# Side-chain requirements of a nanobody against an Imm33-like domain

A binder for this site must cover nonpolar surface while accommodating the charges that border it. Leucines and aromatic residues lie among acidic loops, an arginine and the end of the chain, and the water stripped from any charged group has to be paid for by new interactions. The target is an Imm33-like domain-containing protein from Hymenobacter, possibly represented here by a single domain, and the binder is a 122-residue nanobody (VHH). All structures and binding effects described here are computed, and none has been measured.

Target sequence: MAGFESFVEAQQQVCAAFDVEWKPFGFDAIVGVSRNLGQVPPTHGLRLVSEQDGVEWFLWSGEYTDADDFFEPVHASHLIERAPKVIRYLALSSGFRFLIDDAGYEDVWFDEALLLP

Starting nanobody: QVQLVESGGGLVQAGGSLRLSCAASGRTFSSYNMGWFRQAPGKERDIVAAISSGGGTTYYADSVKGRFTISRDNAKNTVYLQMNSLKPEDTAVYYCNAYNVIARVAGGDDSWGQGTQVTVSS

Predicted complex (target, then binder):
Amino acid sequence: MAGFESFVEAQQQVCAAFDVEWKPFGFDAIVGVSRNLGQVPPTHGLRLVSEQDGVEWFLWSGEYTDADDFFEPVHASHLIERAPKVIRYLALSSGFRFLIDDAGYEDVWFDEALLLP
Amino acid sequence: QVQLVESGGGLVQAGGSLRLSCAASGRTFSSYNMGWFRQAPGKERDIVAAISSGGGTTYYADSVKGRFTISRDNAKNTVYLQMNSLKPEDTAVYYCNAYNVIARVAGGDDSWGQGTQVTVSS
Repeated sequence: MAGFESFVEAQQQVCAAFDVEWKPFGFDAIVGVSRNLGQVPPTHGLRLVSEQDGVEWFLWSGEYTDADDFFEPVHASHLIERAPKVIRYLALSSGFRFLIDDAGYEDVWFDEALLLP
Repeated sequence: QVQLVESGGGLVQAGGSLRLSCAASGRTFSSYNMGWFRQAPGKERDIVAAISSGGGTTYYADSVKGRFTISRDNAKNTVYLQMNSLKPEDTAVYYCNAYNVIARVAGGDDSWGQGTQVTVSS
């Protein structure tokens, strides 16, 4: 499974680039995803603080809407097929956001607004 | 959409106390984070306090820590701001806000009340 080990290495590289201590984000963890994730660029992600072992990562493609069912919970393993390029960011700590596209554009930043209630 | 109505504002002397209430109607109150913001004349609207949907996490601006307490009663669809040791600098219109954190940062809509005036005289 060369791909699995390369995901861990990619997570470690991204964490190092942003001075974040790497902690594994496993494929059995639950993430919130838009139904169209991976189908249209760009792809966004952000990590919130969970109060009760809830979902922390929220990932969507294209336009965000505030519909009650915009995000569905899935195991992070689903991202291997749906949006493998996001997996490298998932070990970043709460407060991080990213924006990527299919042509190599990448923006990764910390947004302290995500740490507030 | 959730509709928000603030009450409890008024005129109070420095050192006094007020309790603001914000009653919510419409969609499920318990799914929203709630906040109190204030806007003084000539200034931008600033966060005062916020409370998570379940009530387990709170935030306070440094200028109000130790003096103000936010709380919520999900059975009554109400959020409160207890304001003690009031100072003239606390004079502002206070707004109640219901939001989802993701919507706030991603460009979605949140809900605001119309505000209640708090005036603290010296």

Numbering is sequential along each chain and follows no antibody scheme. In the starting model, the binder's CDR3 lies against target Leu46, Leu48, Phe58, Trp60, Tyr64, Phe71, Arg97 and Leu114. CDR2 meets target Glu51 and the C-terminal Leu116 and Pro117, while Arg27 in CDR1 forms a salt bridge with target Asp68. Each mutant carries one binder substitution and is compared with the baseline, the best design up to that point.

## 1. A106E

The verdict on A106E is improved predicted binding. Ala106 in CDR3 rests against target Trp60 and Tyr64. Glutamate keeps that packing and adds a salt bridge to target Arg97, probably because its methylene groups can lie along the rings while the carboxylate reaches the positive charge. This mutant becomes the baseline.

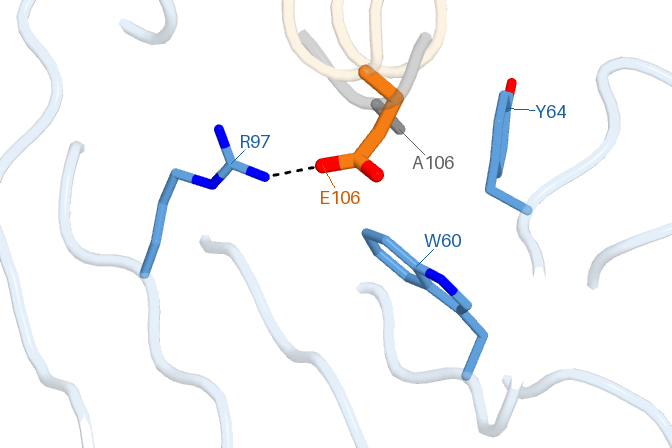
A106E with target Trp60, Tyr64 and Arg97; in the close-ups the old side chain is gray, the new one orange and the target's residues blue. These views use one predicted model apiece and draw its polar contacts as dashes; some don't hold up in repeat predictions, and the text doesn't count them.

## 2. S52E

Against the target, the S52E variant is predicted to perform on par with the baseline. Ser52 in CDR2 hydrogen-bonds to target Glu51, whereas glutamate packs against it and brings like charges together. Binder Tyr99 also loses its hydrogen bond to the backbone of target Pro117. New packing, by binder Ile47 on Pro117 and binder Thr57 on Glu51, may offset these costs. Serine is retained.

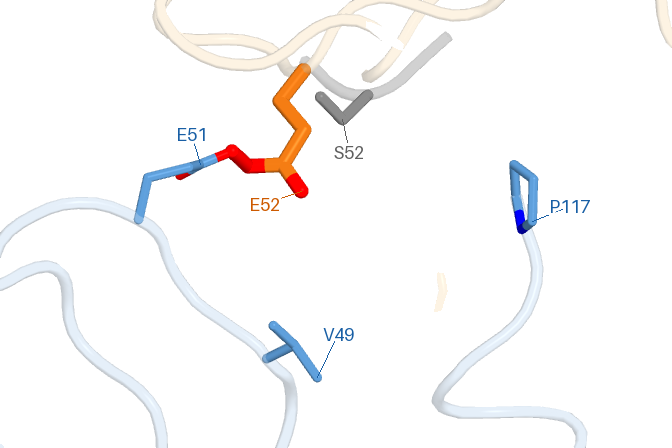
S52E with target Val49, Glu51 and Pro117.

## 3. I102R

With I102R, the binder is expected to bind the target far less readily. Ile102 in CDR3 sits among target Leu46, Leu48, Phe58, Trp60, Tyr64 and Phe71. The mutant cannot be placed on the target with confidence, so its contacts are unknown. A likely explanation is that this hydrophobic pocket offers nothing to compensate for burying a long, charged side chain. Isoleucine stays.

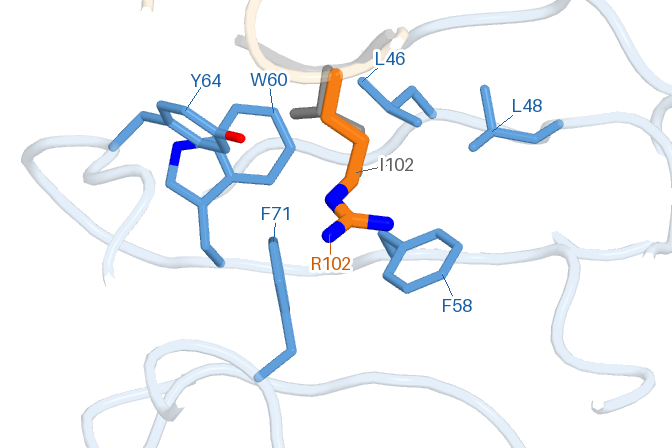
I102R with target Leu46, Leu48, Phe58, Trp60, Tyr64 and Phe71.

## 4. S53Y

For S53Y, the computed verdict is improved binding. Ser53 in CDR2 only grazes target Glu51. Tyrosine packs against that residue and hydrogen-bonds to the backbone of target Val49, while binder Ala103 gains contact with target Asp66. The larger side chain appears to cover surface that serine cannot reach. The baseline is now S53Y/A106E.

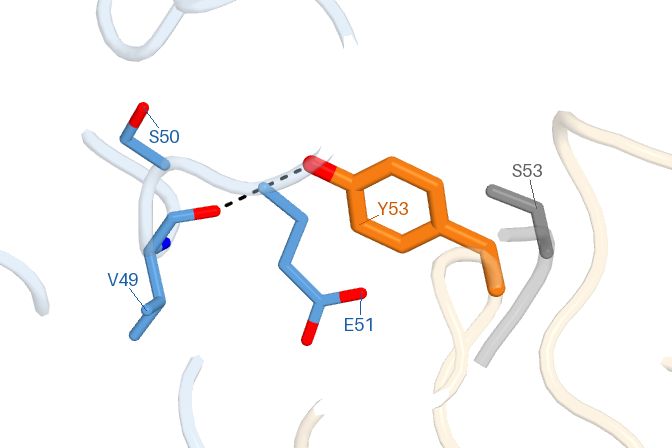
S53Y with target Val49, Ser50 and Glu51.

## 5. E106Y

The E106Y variant performs worse than the baseline in the prediction. Tyrosine still packs on target Trp60 and Tyr64, but a hydrogen bond replaces the salt bridge to target Arg97. The rigid, bulky ring may fit this space less comfortably than glutamate, without a charge pair to compensate. Glu106 is kept.

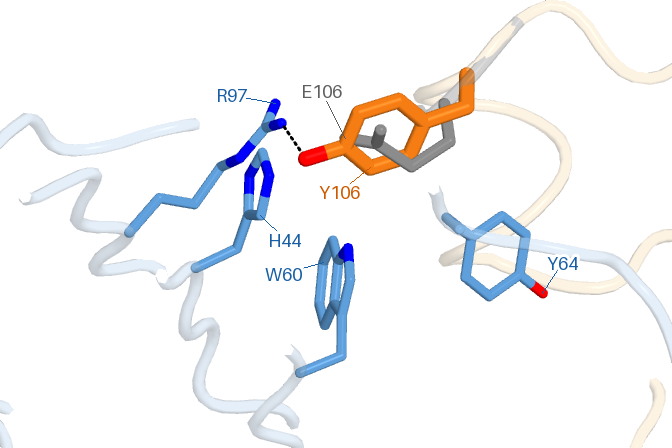
E106Y with target Trp60, Tyr64 and Arg97.

## 6. V105D

Carrying V105D, the binder is predicted to engage the target much less readily. Val105 in CDR3 packs on target Arg97 and Leu114. Aspartate forms a salt bridge with Arg97, but gives up the nonpolar packing and lies close to the like charge of target Asp111.

The binder also shifts on the target. Its Tyr53 gains contacts with target Leu48, Val49 and the Leu114 backbone, but its Arg27 loses salt bridges to target Asp66 and Asp68, and its Ser52 no longer bonds to target Glu51. Repulsion and lost packing plausibly outweigh the new ion pair, and valine is retained.

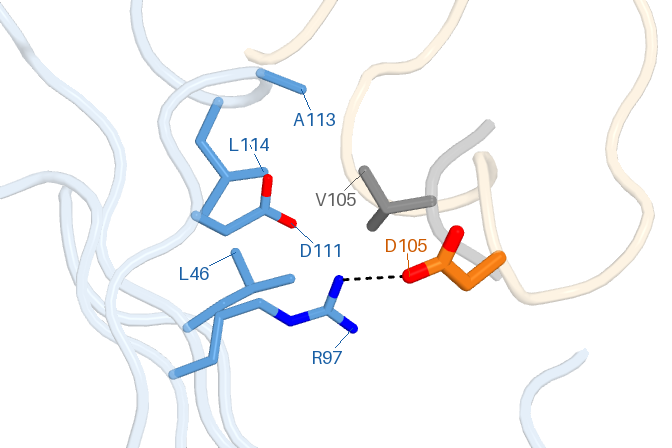
V105D with target Arg97, Asp111 and Leu114.

## 7. A50V

The modelled verdict on A50V is stronger binding. Ala50 in CDR2 touches target Pro117, whereas valine packs on the neighbouring Leu116. Binder Thr57 makes the same switch, binder Val105 gains target Ala113, and binder Ala103 leaves target Asp66. A modest increase in nonpolar bulk seems to seat the target's C-terminal segment more favorably. A50V/S53Y/A106E becomes the baseline.

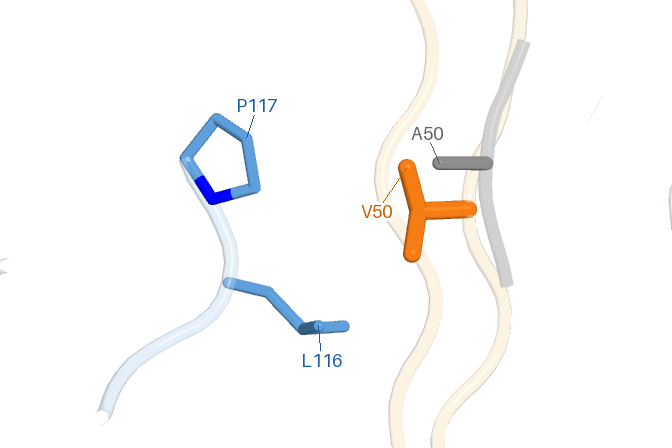
A50V with target Leu116 and Pro117.

## 8. G54Y

Against the target, G54Y is predicted to fare worse than the baseline. Gly54 in CDR2 hydrogen-bonds to target Glu51 through its backbone. Tyrosine instead packs on target Val49 and Leu115 and bonds to the Leu115 backbone. Binder Asn33 and Tyr53 gain contacts too, but hydrogen bonds from binder Ser52 to Glu51 and from binder Thr28 to target Asp68 disappear, and Val50 moves from target Leu116 to Pro117. The added contacts apparently do not repay the disturbance around Glu51, so glycine stays.

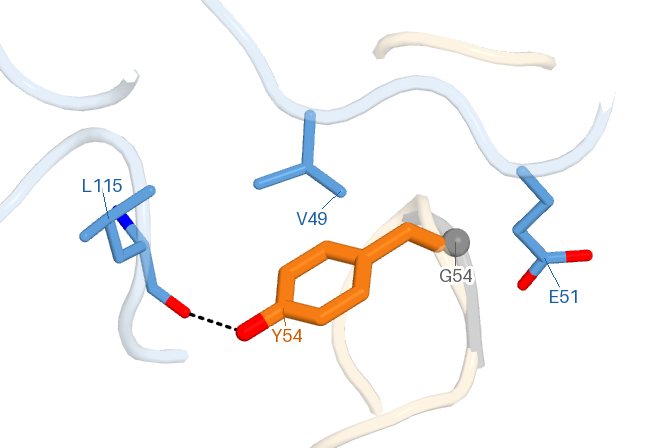
G54Y with target Val49, Glu51 and Leu115, the old binder being laid onto the new pose.

## 9. V50M

With V50M, the binder is expected to bind less readily. Methionine packs on target Pro117, as alanine did, and gives up valine's contact with target Leu116. Since both a smaller and a longer side chain fall short, the compact, branched shape of valine probably matters more than hydrophobicity alone. Val50 remains.

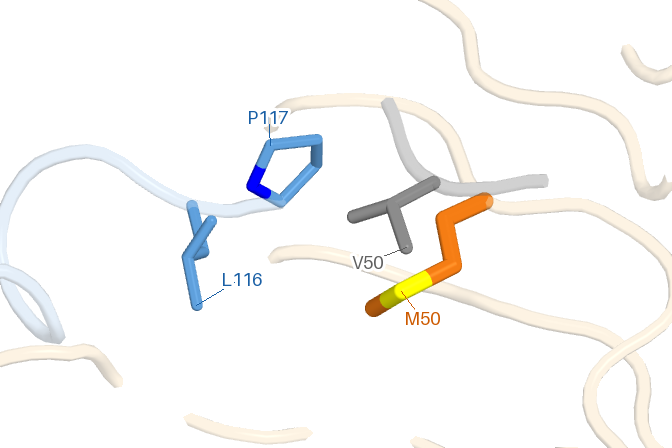
V50M with target Leu116 and Pro117.

## 10. Y53V

The verdict on Y53V is reduced predicted binding. Like the original serine, valine makes only marginal contact with target Glu51, and binder Val50 also loses its packing on target Leu116. This suggests that position 53 needs enough length to lie against the target's loop. Tyrosine is kept.

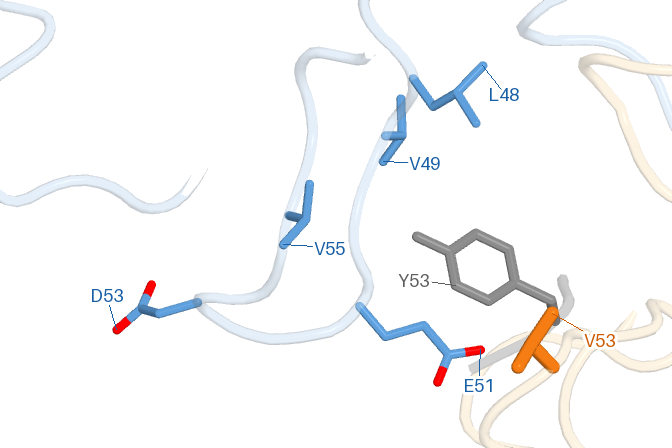
Y53V with target Val49, Glu51 and Asp53.

## 11. G55P

The G55P variant is computed to perform far worse than the baseline. Gly55 in CDR2 makes a backbone hydrogen bond to target Glu51. Proline packs on Glu51, but has no amide hydrogen to donate and restricts the shape of the loop, which probably accounts for the damage. Binder Ser52 and Tyr53 lose their contacts with Glu51, although Thr57 gains a hydrogen bond to it. Binder Val50 leaves target Leu116 and, along with Tyr99, packs on target Pro117. Glycine is retained.

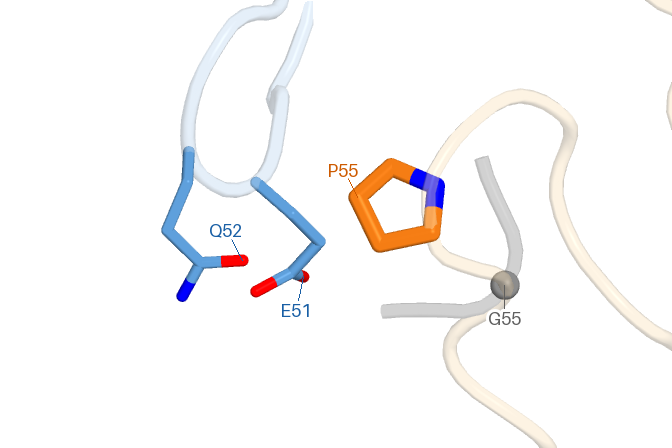
G55P with target Glu51 and Gln52.

## 12. V101T

After V101T, the binder is predicted to bind the target as before. Val101 in CDR3 packs on target Leu48 and Leu114, and threonine, which has nearly the same shape, does likewise. The position appears to tolerate a hydroxyl in place of a methyl group without profiting from it. The baseline keeps valine.

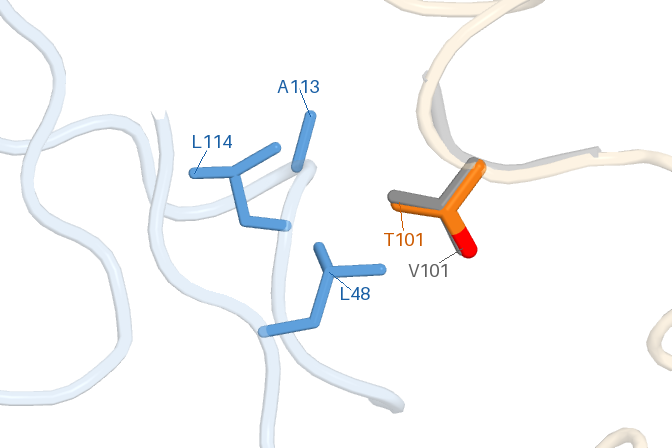
V101T with target Leu48, Ala113 and Leu114.

## 13. G55A

For G55A, the predicted verdict is weaker binding. Alanine retains a backbone hydrogen bond to target Glu51 and adds one to that residue's main chain, but binder Gly54 and Gly56 lose theirs. Binder Val50 again trades target Leu116 for Pro117, which Tyr99 also contacts. Even a methyl group thus seems to disturb the turn, perhaps because it needs a conformation that glycine adopts most easily. Gly55 stays.

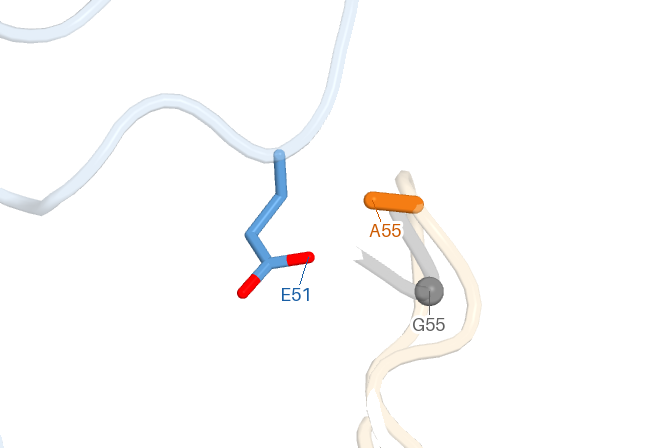
G55A with target Glu51.

## 14. E106N

Against the target, the E106N variant is modelled as about equal to the baseline. Asparagine packs on target Trp60 and Tyr64 but makes no salt bridge to target Arg97. The ion pair is therefore not indispensable, possibly because a neutral amide costs less to remove from water than a carboxylate. With no predicted gain, glutamate remains.

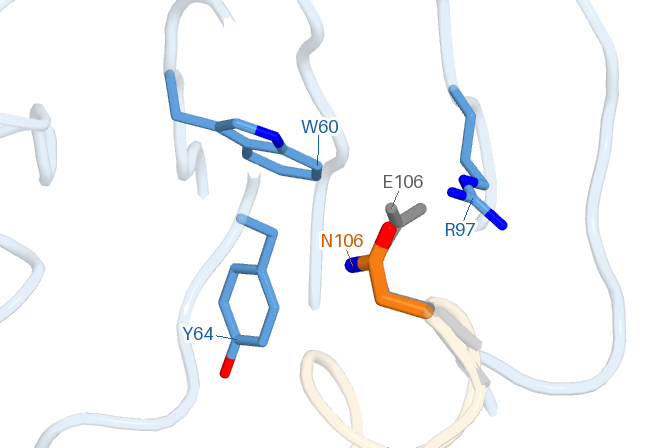
E106N with target Trp60, Tyr64 and Arg97.

## 15. E106D

With E106D, the binder is expected to bind far less readily. Aspartate, one methylene shorter, keeps contact with target Tyr64 but loses both target Trp60 and the salt bridge to Arg97. Binder Ile102 also loses target Leu48, while Val50 gains target Pro117. The contrast with the similarly sized asparagine suggests that the main penalty is an unpaired charge beside the aromatic surface. Glu106 is kept.

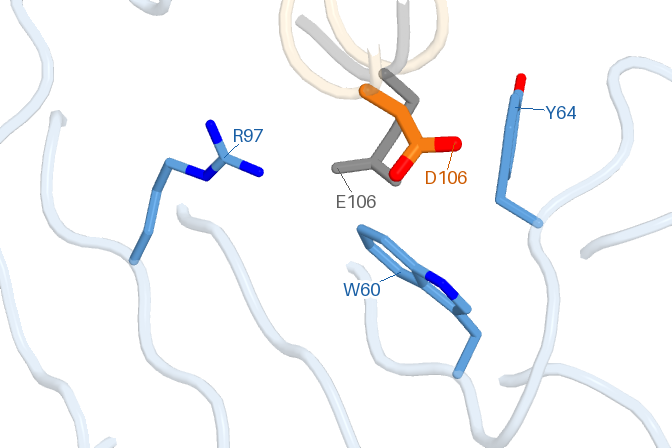
E106D with target Trp60, Tyr64 and Arg97.

## 16. S52Y

The computed verdict on S52Y is reduced binding. Tyrosine replaces serine's hydrogen bond to target Glu51 with packing, and the backbone bonds from binder Gly54 and Gly55 are lost, although Thr57 gains a bond to Glu51. Binder Val50 leaves target Leu116 and joins Tyr99 on target Pro117. Because glutamate was tolerated here on an earlier baseline, crowding of the turn by the ring is a likelier cause than loss of the serine bond alone. Ser52 remains.

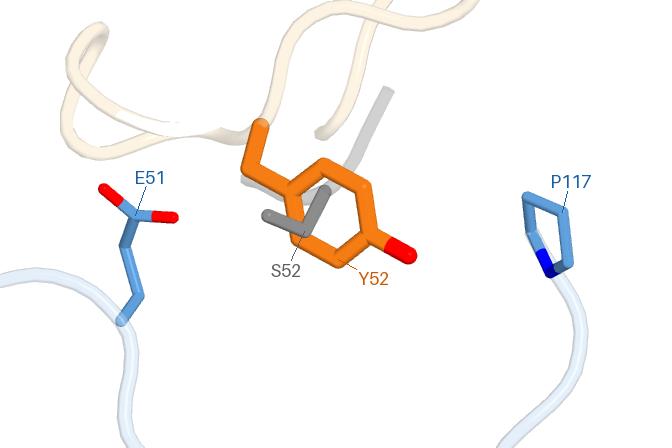
S52Y with target Glu51 and Pro117.

## 17. Y53R

The Y53R variant is predicted to perform on par with the baseline. Arginine preserves the packing on target Glu51, bonds to it through the binder backbone, and reaches target Phe58 and the backbone of target Val55. Binder Thr28 adds a backbone hydrogen bond to target Asp68, and Val50 adds contact with target Pro117. Taken with serine and valine, this implies that reach matters more than aromaticity at position 53. The extra contacts bring no clear advantage, so tyrosine stays.

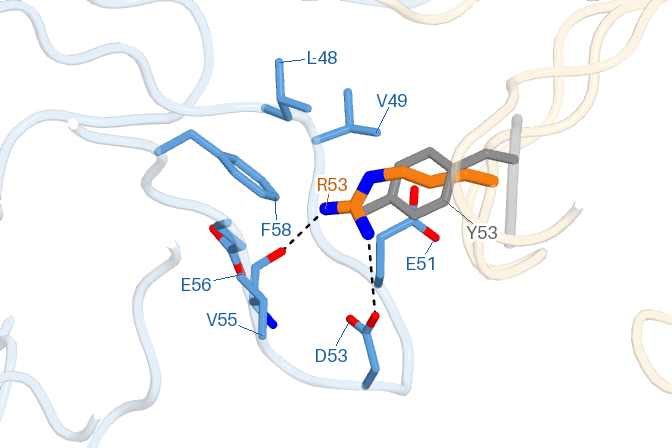
Y53R with target Glu51, Val55 and Phe58.

## 18. Y59E

Carrying Y59E, the binder is predicted to engage the target less readily. Tyr59 in CDR2 packs on target Pro117, and glutamate still touches it. However, binder Val50 moves from target Leu116 to Pro117 and Val105 loses target Ala113, while Tyr53 gains a hydrogen bond to the backbone of target Glu51. An aromatic face is probably a better partner for the proline ring, and an acid may also be unwelcome near the end of the target chain. Tyr59 is retained.

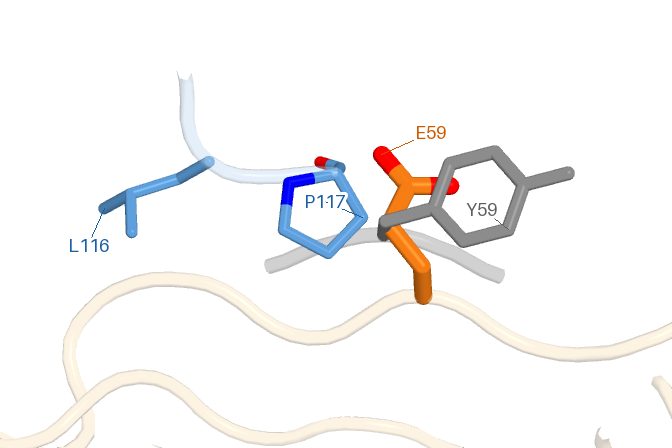
Y59E with target Leu116 and Pro117.

## 19. G54R

The verdict on G54R is weaker modelled binding. Arginine packs on target Glu51 and Asp53 and hydrogen-bonds to the backbone of target Gln52, but forms no salt bridge with either acid. The backbone bonds to Glu51 from binder positions 54 and 55 are lost, while Val50 gains target Pro117. As with tyrosine at this position, the side chain seems to gain its contacts at the expense of the turn's hydrogen bonding. Glycine is kept.

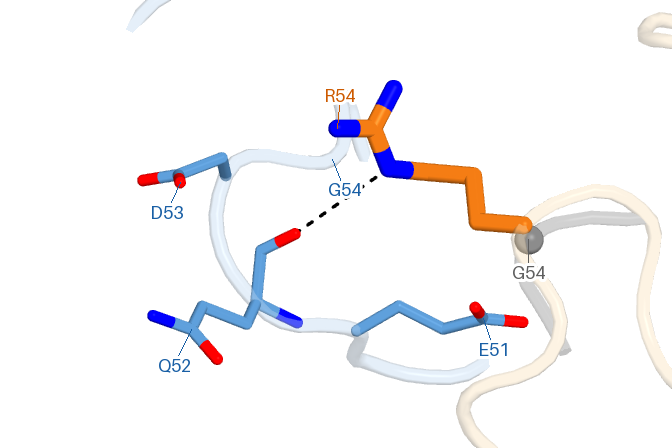
G54R with target Glu51, Gln52 and Asp53.

## The resulting design

The best design overall is A50V/S53Y/A106E. It is predicted to bind far better than the starting nanobody, and its interface is modelled with confidence.

Final sequence: QVQLVESGGGLVQAGGSLRLSCAASGRTFSSYNMGWFRQAPGKERDIVAVISYGGGTTYYADSVKGRFTISRDNAKNTVYLQMNSLKPEDTAVYYCNAYNVIARVEGGDDSWGQGTQVTVSS

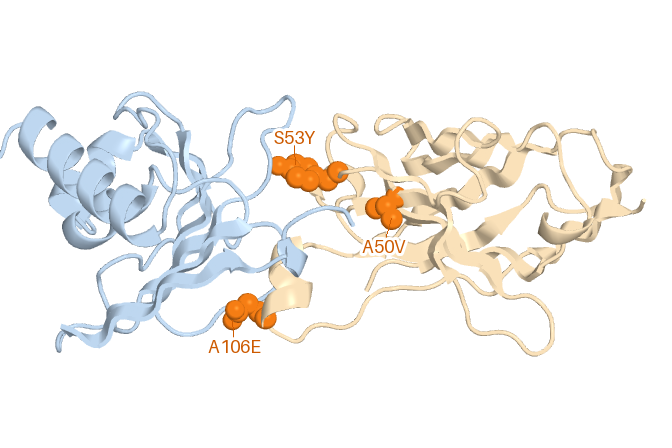
The whole final complex, with the target pale blue, the binder pale orange and the side chains that differ from the start shown as orange spheres.

## What this target wants from a binder

In CDR3, the predictions favor a hydrophobic anchor, Ile102, in the pocket formed by target Leu46, Leu48, Phe58, Trp60, Tyr64 and Phe71. It is flanked by small branched residues near target Leu114, with valine or threonine at binder position 101 and valine at 105. Position 106 is best served by a side chain that packs on target Trp60 and Tyr64 without stranding a charge, either glutamate paired with target Arg97 or neutral asparagine.

In CDR2, they favor a turn that surrounds target Glu51 with hydrogen bonds from Ser52 and the backbone of Gly54, Gly55 and Gly56, supported by a long side chain, tyrosine or arginine, at 53. The target's C-terminal end prefers binder Val50 against Leu116 and Tyr59 against Pro117. In CDR1, Arg27 pairs with target Asp66 and Asp68 and Thr28 bonds to Asp68, although neither binder position is tested by substitution.

The largest predicted losses come from arginine at binder position 102, aspartate at 105 or 106, and proline at 55. Also disfavored are the other replacements tried for Gly54 and Gly55, tyrosine at 52 or 106, methionine at 50, a short side chain at 53 and glutamate at 59. Across these models, a new contact tends to help only when the packing and hydrogen bonds around it survive.